# A nanobody meets a YdhG-like protein

The target is a YdhG-like domain-containing protein from Ekhidna.

Target sequence: MSTIQHFILGLDGQQKAIVSYLHHMMLEYDLIGKIRFKIPMYFQKSWVCYLNPIKNDGIELAFLNGYQLSNEQGILQAKNRKMVAGIDIFHVNEIPETAVREIINEALILDQIAKTKN

Starting nanobody, numbered sequentially along its chain: EVQLVESGGGLVQAGGSLRLSCAASGFTFSSYEMYWYRQAPGKQRVVVAGITRRGRTLYSNSVKGRFTISRDNAKNTVYLQMNSLKPEDTAVYYCARRSKRGGKATYHWGQGTQVTVSS

A model of the two together, with the target as the first chain:
Amino acid sequence: MSTIQHFILGLDGQQKAIVSYLHHMMLEYDLIGKIRFKIPMYFQKSWVCYLNPIKNDGIELAFLNGYQLSNEQGILQAKNRKMVAGIDIFHVNEIPETAVREIINEALILDQIAKTKN
Amino acid sequence: EVQLVESGGGLVQAGGSLRLSCAASGFTFSSYEMYWYRQAPGKQRVVVAGITRRGRTLYSNSVKGRFTISRDNAKNTVYLQMNSLKPEDTAVYYCARRSKRGGKATYHWGQGTQVTVSS
């Protein structure tokens, strides 16, 4: 059992449902999931995104370099953070899957290009 | 003023090829990463490809192996060679410059060029 699956087993309610769904989505990409700072974080060439429990039984899917994303989908919020931007999810049925997948794809491209700029 | 002007779009049969160009002016072109995005009818604008200052390229999974981004810093131009075109590639294609000065990224977009792939 992975450390992320152990983390999921420790959740209840909508947080468990949301993290389970998003973790399986992350596994479709060339991302390595690890527990860091007590939450699931996902890595390609650098740390790309994480799943953070928030109040009211929600999960934030957050992108560490969200300030680099175009936000053409209009769903990312910076919340007074300079680099991080994310989306708060309170029910598994409310996950905007198409938009989330578009944002992940953009973040993966930017992760590789940003690390190679000289 | 920053200007990006796309050209080379048109109507093409499935399996065909097109080469898009984006002429840049109003900034030091060689100092910036450049990107192609596309917007299909009724959809949001999504990234297709990127190229670094030194020419390293990356692609979305949907176009990898079929599209090639390139740049010519002497001509202030970025290109997108599109091969093996599919009807799903039908979209307006936008050239983009991303600036990271002052924190949050600022995107400069061209006017776009229409690509239509008939089945």
């Amino acid at each position: 059992m992975s450390t992320i699956q152990h983390f999921i087993l420790g959740l209840d309610g909508q947080q468990k449902a949301i993290v389970s769904y998003l973790h399986h989505m992350m596994l479709e990409y060339d991302l390595i999931g690890k527990i860091r700072f007590k939450i699931p974080m996902y890595f390609q060439k650098s740390w790309v995104c994480y799943l953070n429990p928030i109040k009211n039984d929600g999960i934030e899917l957050a992108f560490l370099n969200g300030y680099q994303l175009s936000n053409e989908q209009g769903i990312l919020q910076a919340k007074n953070r300079k680099m991080v931007a994310g989306i708060d999810i309170f029910h598994v049925n409310e996950i905007p899957e198409t938009a989330v997948r578009e944002i992940i794809n953009e973040a993966l491209i930017l992760d590789q290009i940003a690390k190679t700029k000289n | 003023e920053v200007q990006l002007v796309e050209s080379g779009g048109g109507l093409v049969q499935a399996g065909g090829s097109l080469r898009l160009s984006c002429a840049a002016s109003g900034f030091t072109f060689s100092s910036y990463e450049m990107y192609w995005y596309r917007q299909a009818p009724g959809k949001q604008r999504v990234v297709v490809a990127g190229i670094t200052r030194r020419g390293r390229t990356l692609y979305s999974n949907s176009v990898k192996g079929r599209f090639t981004i390139s740049r010519d810093n002497a001509k202030n131009t970025v290109y997108l060679q599109m091969n093996s075109l599919k009807p799903e590639d039908t979209a307006v294609y936008y050239c983009a410059r991303r600036s990271k000065r002052g924190g949050k990224a600022t995107y400069h977009w061209g006017q776009g060029t229409q690509v239509t792939v008939s089945s």

Every structure and outcome here is a computed prediction, with no assay behind it.

## CDR1 and CDR2

The first candidate makes the change Y35->V in the binder's CDR1, where tyrosine rests against the target's L110 and I113. Predicted affinity is far lower, and the model cannot place the binder with confidence. Valine probably fails to fill the space the ring occupied.

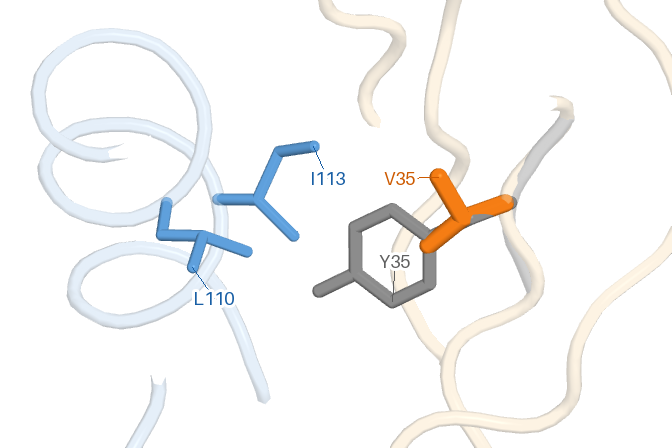
Y35->V laid onto the starting pose near target L110 and I113, with the old side chain gray, the new one orange and target residues blue. These views use one predicted model apiece and draw its polar contacts as dashes; the description keeps to bonds found in a majority of the models.

Y59->K alters a CDR2 residue that only grazes the target's I109. This candidate ranks higher and becomes the best design so far. The backbone of K59 hydrogen-bonds to target Q112, and neighboring S60 meets target I109, while the binder's Y35 and T52 leave target I113. The gain may come from a shift in seating more than from lysine's charge.

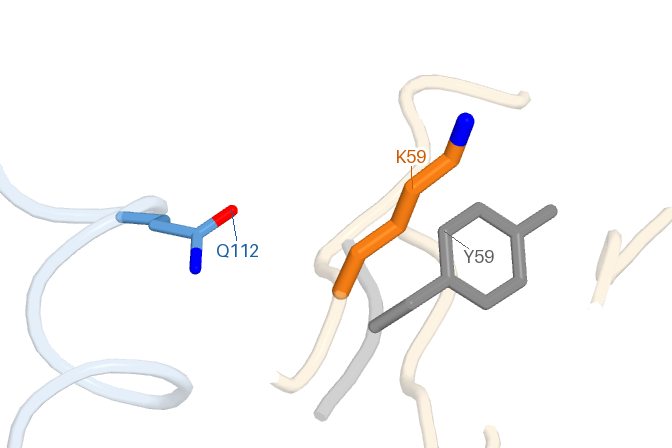
Y59->K beside target Q112.

## CDR3 and the target's Y67 to S70

In CDR3, Y107->K replaces a tyrosine that hydrogen-bonds to the backbone of target Q68 and lies against L69 and S70. The result is a much poorer predicted binder. Lysine finds no stable contact, and the binder's A105 loses its backbone bond to target Y67. A flexible, charged chain seems a poor substitute for a broad ring.

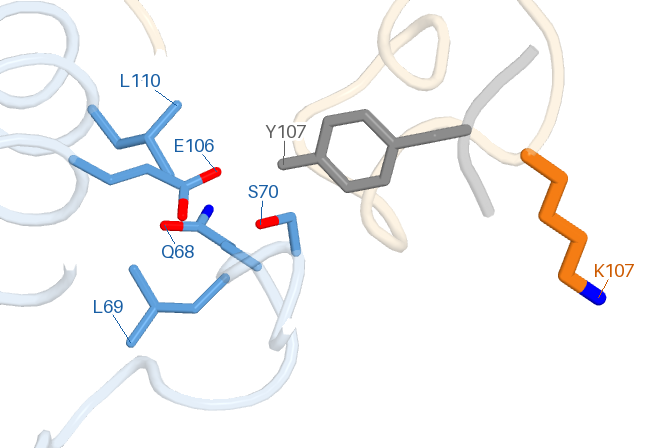
Y107->K with target Q68, L69 and S70.

K104->I changes a binder residue with only a glancing contact to target Y67. It ranks lower. Isoleucine touches Y67 just as lightly, and farther away the binder's K59 loses its bond to target Q112. The local contacts do not explain the drop.

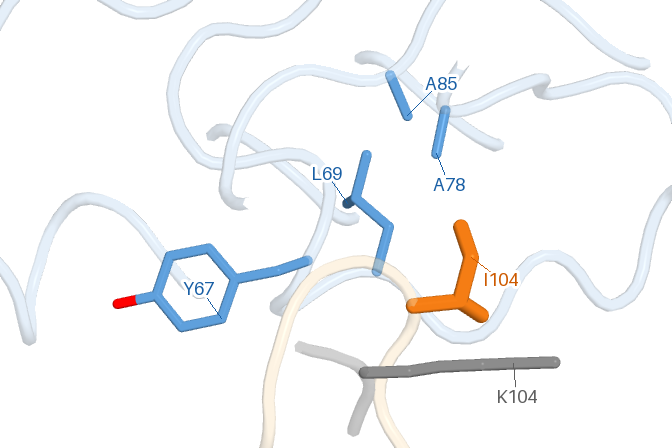
K104->I near target Y67 and L69.

Y107->P removes the binder's ring from target Q68, L69 and S70. By the model, this candidate is less likely to bind. Proline keeps only the S70 contact, although the binder's R98 gains a hydrogen bond to target Q68 and a salt bridge to E106. Proline may cover too little surface, or constrain the backbone awkwardly.

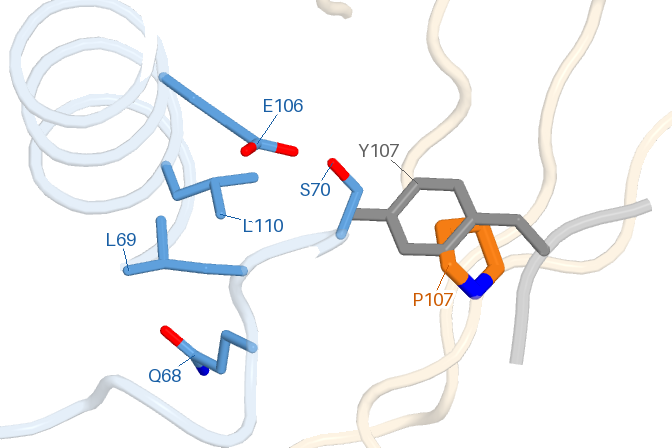
Y107->P with target Q68, S70 and E106.

Y107->L puts leucine in place of the same tyrosine, beside the same three target residues. Predicted affinity is about the same, and tyrosine stays. Like proline, leucine touches target S70 while the binder's R98 engages target Q68 and E106. This suggests that nonpolar bulk can do much of the tyrosine's job.

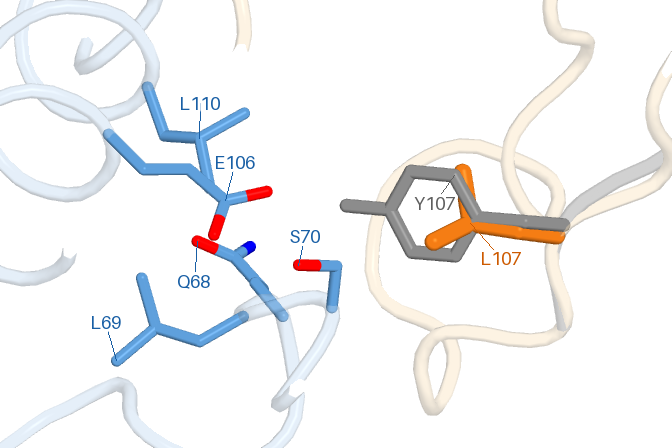
Y107->L with target Q68, S70 and E106.

A105->V enlarges a CDR3 alanine that sits against target Q68 and shares a backbone hydrogen bond with target Y67. It is inferior by the score. Valine touches both residues, but the bond is gone. A larger side chain may fit badly where the two chains run so close.

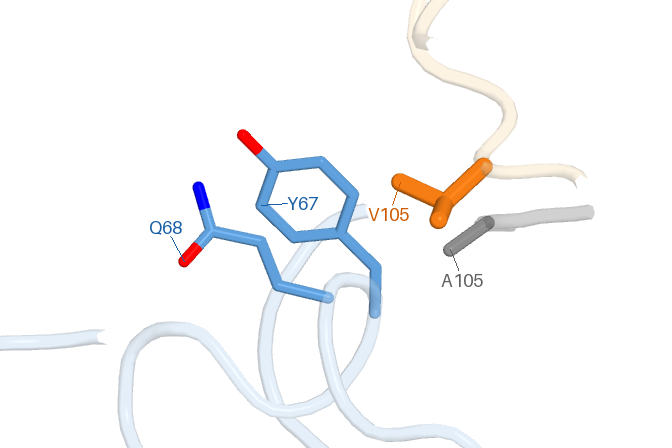
A105->V beside target Y67 and Q68.

## Along the target helix around I113

Y35->W/R56->H changes two binder positions. Y35 leans on target L110, while R56 hydrogen-bonds to the backbone of target Q112 and lies near the like charge of target K45. The pair ranks far lower. Tryptophan spreads across target I109, L110 and I113, histidine just brushes T116, and the binder's Y37, K59 and Y107 each lose a contact. The larger ring may lever the surfaces apart, but neither change is tested alone.

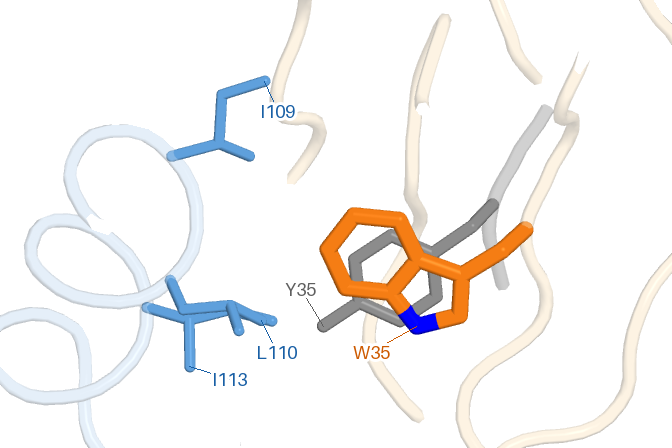
Y35->W among target I109, L110 and I113.

Y35->I trades the binder's ring on target L110 for a branched side chain. Predicted affinity falls sharply. Isoleucine hardly reaches L110, and the bond from binder K59 to target Q112 disappears. Being hydrophobic is apparently not enough without tyrosine's length and flat shape.

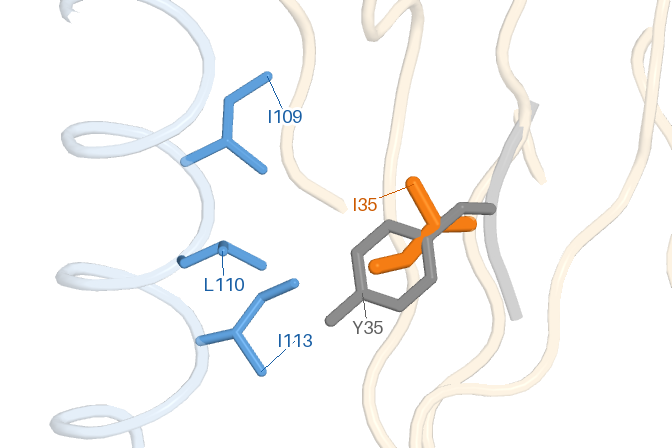
Y35->I among target I109, L110 and I113.

R56->S/L58->S shortens two CDR2 residues: the arginine bonded to target Q112 near K45, and a leucine resting on target I109, Q112 and I113. This is a better predicted binder, and both changes join K59 in the best design so far. S56 meets target T116, and S58 still touches Q112 and I113. The binder's Y35 and T52 regain target I113, while its K59 and S60 give up their earlier gains. Less charge repulsion or less crowding could be responsible, and the two cannot be separated here.

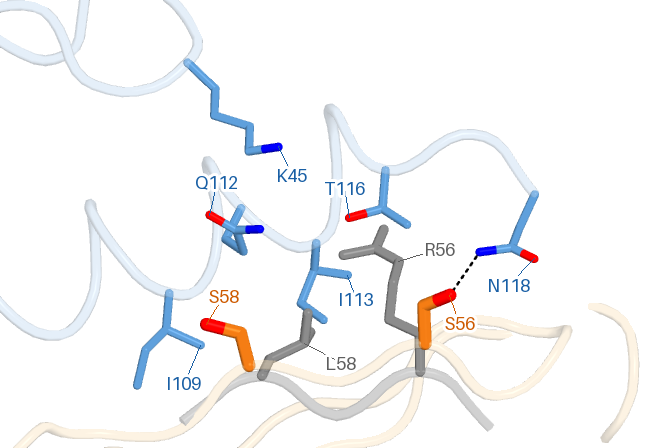
R56->S/L58->S with target K45, Q112, I113 and T116.

T52->S removes a methyl group from a CDR2 residue in contact with target I113 and T116. The ranking is essentially unchanged, so threonine remains. Serine only skims I113, but the binder's E33 picks up target A114 and its Y35 picks up I109, which may offset the loss.

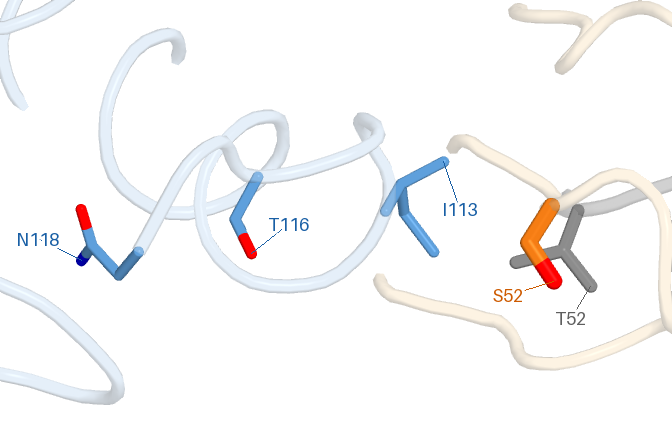
T52->S near target I113 and T116.

With Y35->A, the binder gives up a ring that now covers target L110 and I113. The model finds it far less likely to bind. Alanine holds no lasting contact, and the binder's S56 and S58 slip off target T116 and I113, respectively. The missing ring probably leaves a gap against the helix.

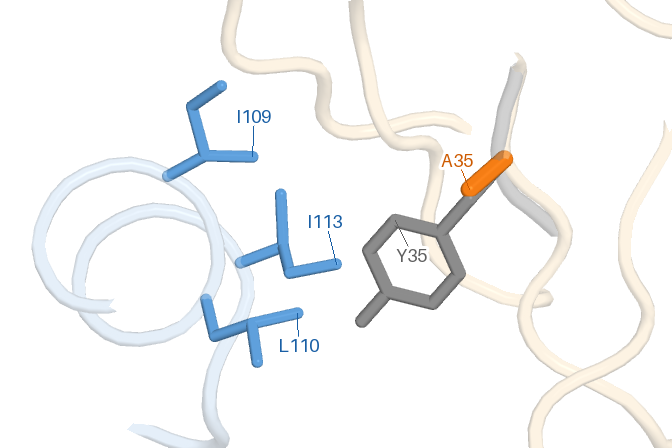
Y35->A facing target I109, L110 and I113.

G50->L adds a side chain in CDR2, where glycine lies in faint contact with target I109 and I113. The candidate is far inferior by the score. Leucine presses on both, but the binder's E33 and Y35 lose target I113, and its Y37 no longer rests on target E106. Despite some new contacts elsewhere, leucine seems to act as a wedge.

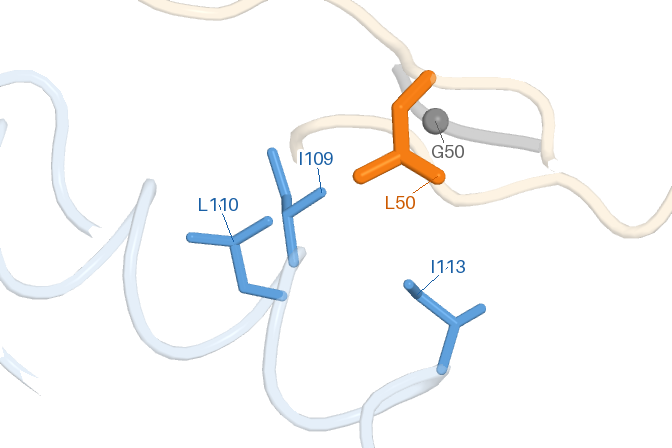
G50->L facing target I109, L110 and I113.

R54->Y swaps a CDR2 arginine that lies against target N118. Predicted affinity holds about level, and the change is not kept. Tyrosine makes no consistent contact, which suggests that touching N118 contributes little.

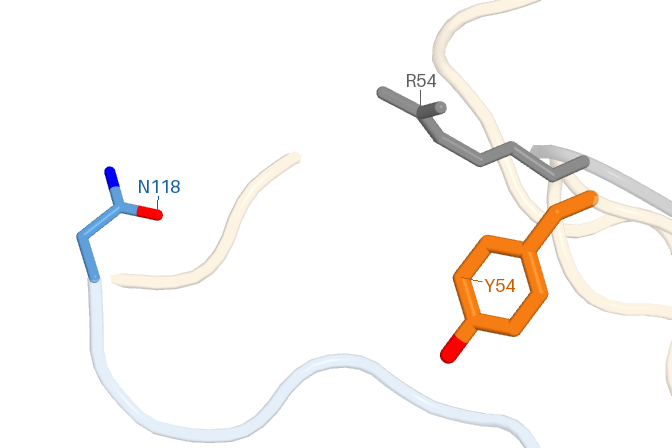
R54->Y near target N118.

## Across the target's Q68 and I113 patches

R98->I changes a CDR3 residue that only lightly touches target Q68 and L110. It ranks higher and is carried into the best design so far. Isoleucine's own contacts are equally faint, but the binder's E33 gains target A114 and its Y35 gains I109. Those gains also appeared with T52->S without benefit, so they are an incomplete explanation. Removing a charge beside the target's nonpolar L110 may help.

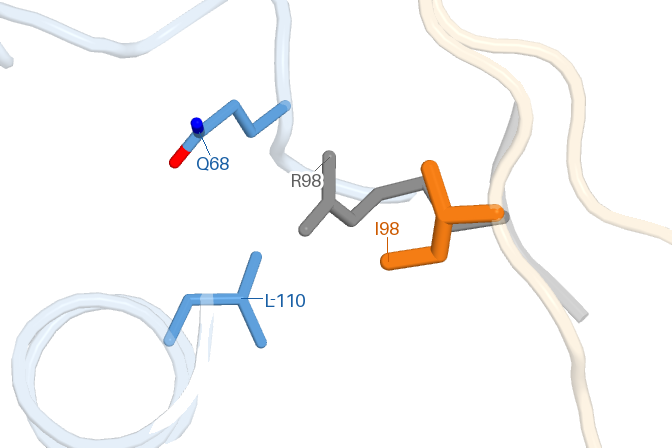
R98->I with target Q68 and L110.

G50->K places a long, charged chain at the binder glycine that skirts target I109 and I113. Predicted affinity is much lower, and no reliable binding arrangement emerges. As with leucine, there is probably too little room, and burying a charge would add to the cost.

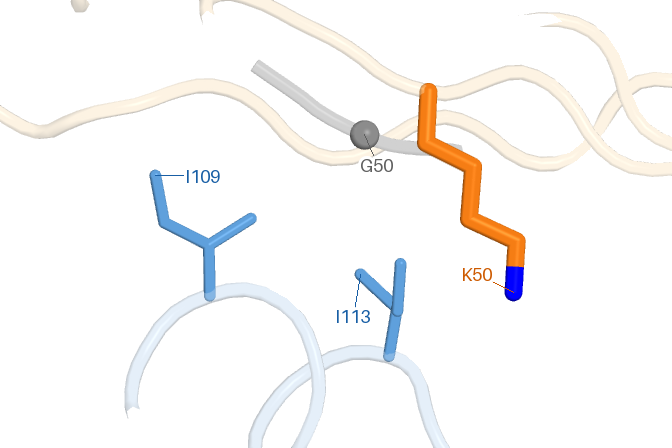
G50->K with target I109 and I113.

In CDR1, E33->V replaces a glutamate that lies along target I113 and A114 and hydrogen-bonds to the backbone of K115. This makes a far poorer predicted binder. Valine retains only I113, presumably because it has neither the reach nor the hydrogen-bonding tip of glutamate.

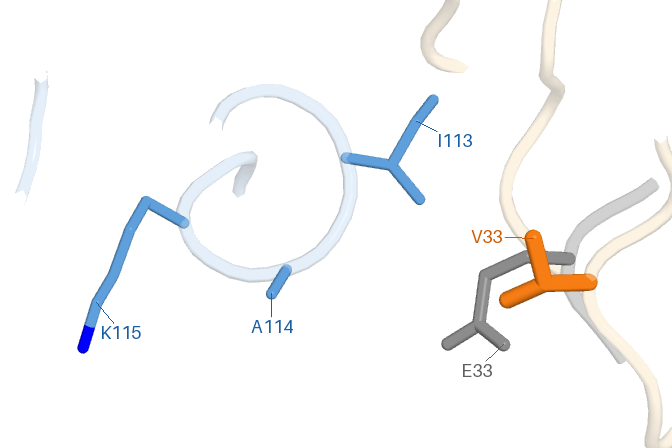
E33->V beside target I113, A114 and K115.

Y107->S shrinks the CDR3 tyrosine, which now covers target Q68, L69 and S70 and hydrogen-bonds to E106 and the backbones of Q68 and S70. The candidate ranks far lower. Serine makes no persistent contact, so a hydroxyl seems of little use without the bulk to span the gap.

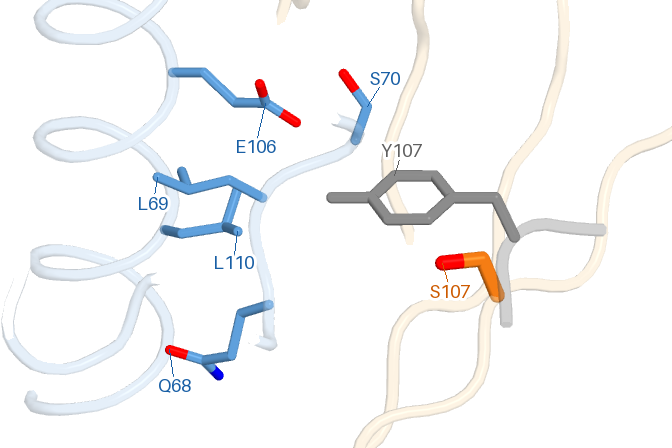
Y107->S with target Q68, L69, S70 and E106.

A105->Q lengthens the binder alanine that rests on target Q68. By the model, binding is less likely. Yet glutamine touches target Y67 and Q68, restores the backbone bond with Y67 and hydrogen-bonds to the backbone of Q68. These contacts do not account for the decline, though the valine result also points to a preference for a small residue.

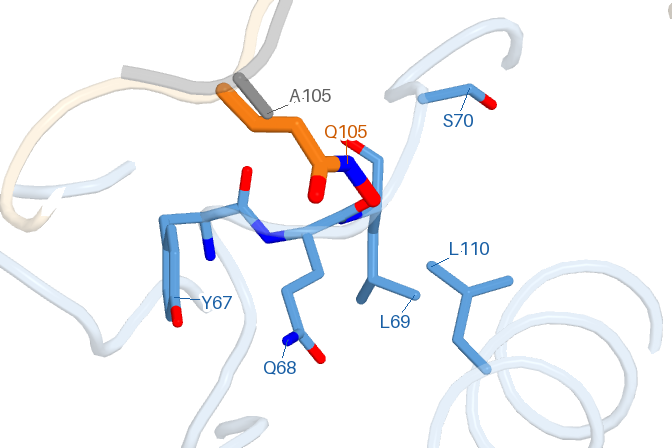
A105->Q beside target Y67 and Q68.

## The whole interface

The best design overall carries R56->S/L58->S/Y59->K/R98->I. It ranks far higher than the start, and its interface is predicted with confidence.

Its sequence: EVQLVESGGGLVQAGGSLRLSCAASGFTFSSYEMYWYRQAPGKQRVVVAGITRRGSTSKSNSVKGRFTISRDNAKNTVYLQMNSLKPEDTAVYYCARISKRGGKATYHWGQGTQVTVSS

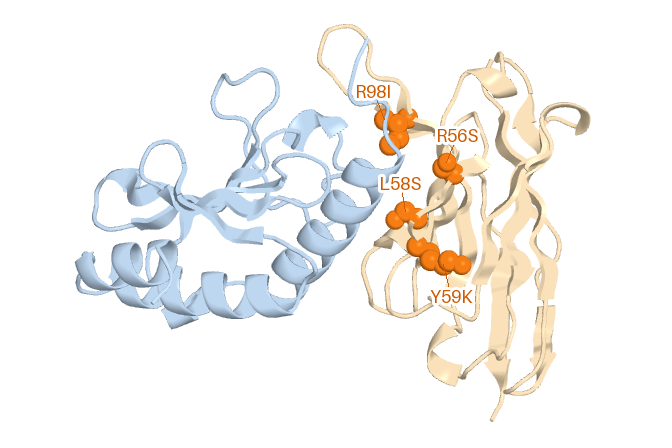
The final complex, with the target pale blue, the binder pale orange and the side chains that differ from the start as orange spheres.

Against the target's hydrophobic I109, L110 and I113, the predictions favor tyrosine at binder position 35 and glycine at 50, with glutamate at 33 reaching the backbone of target K115. Along the target's Y67 to S70, they favor a small alanine at binder position 105 and a bulky, uncharged residue at 107, either tyrosine or, in the one setting tried, leucine. The binder's framework adds a hydrogen bond from Y37 to target E106 and a salt bridge from R45 to target E72, though neither position is varied.

Around that core, the model prefers a binder with serines at 56 and 58 together, lysines at 59 and 104, and isoleucine at 98. It disfavors shrinking Y35, putting valine at 33, placing lysine, serine or proline at 107, and adding bulk at 50 or 105, even when the larger side chain touches more of the target.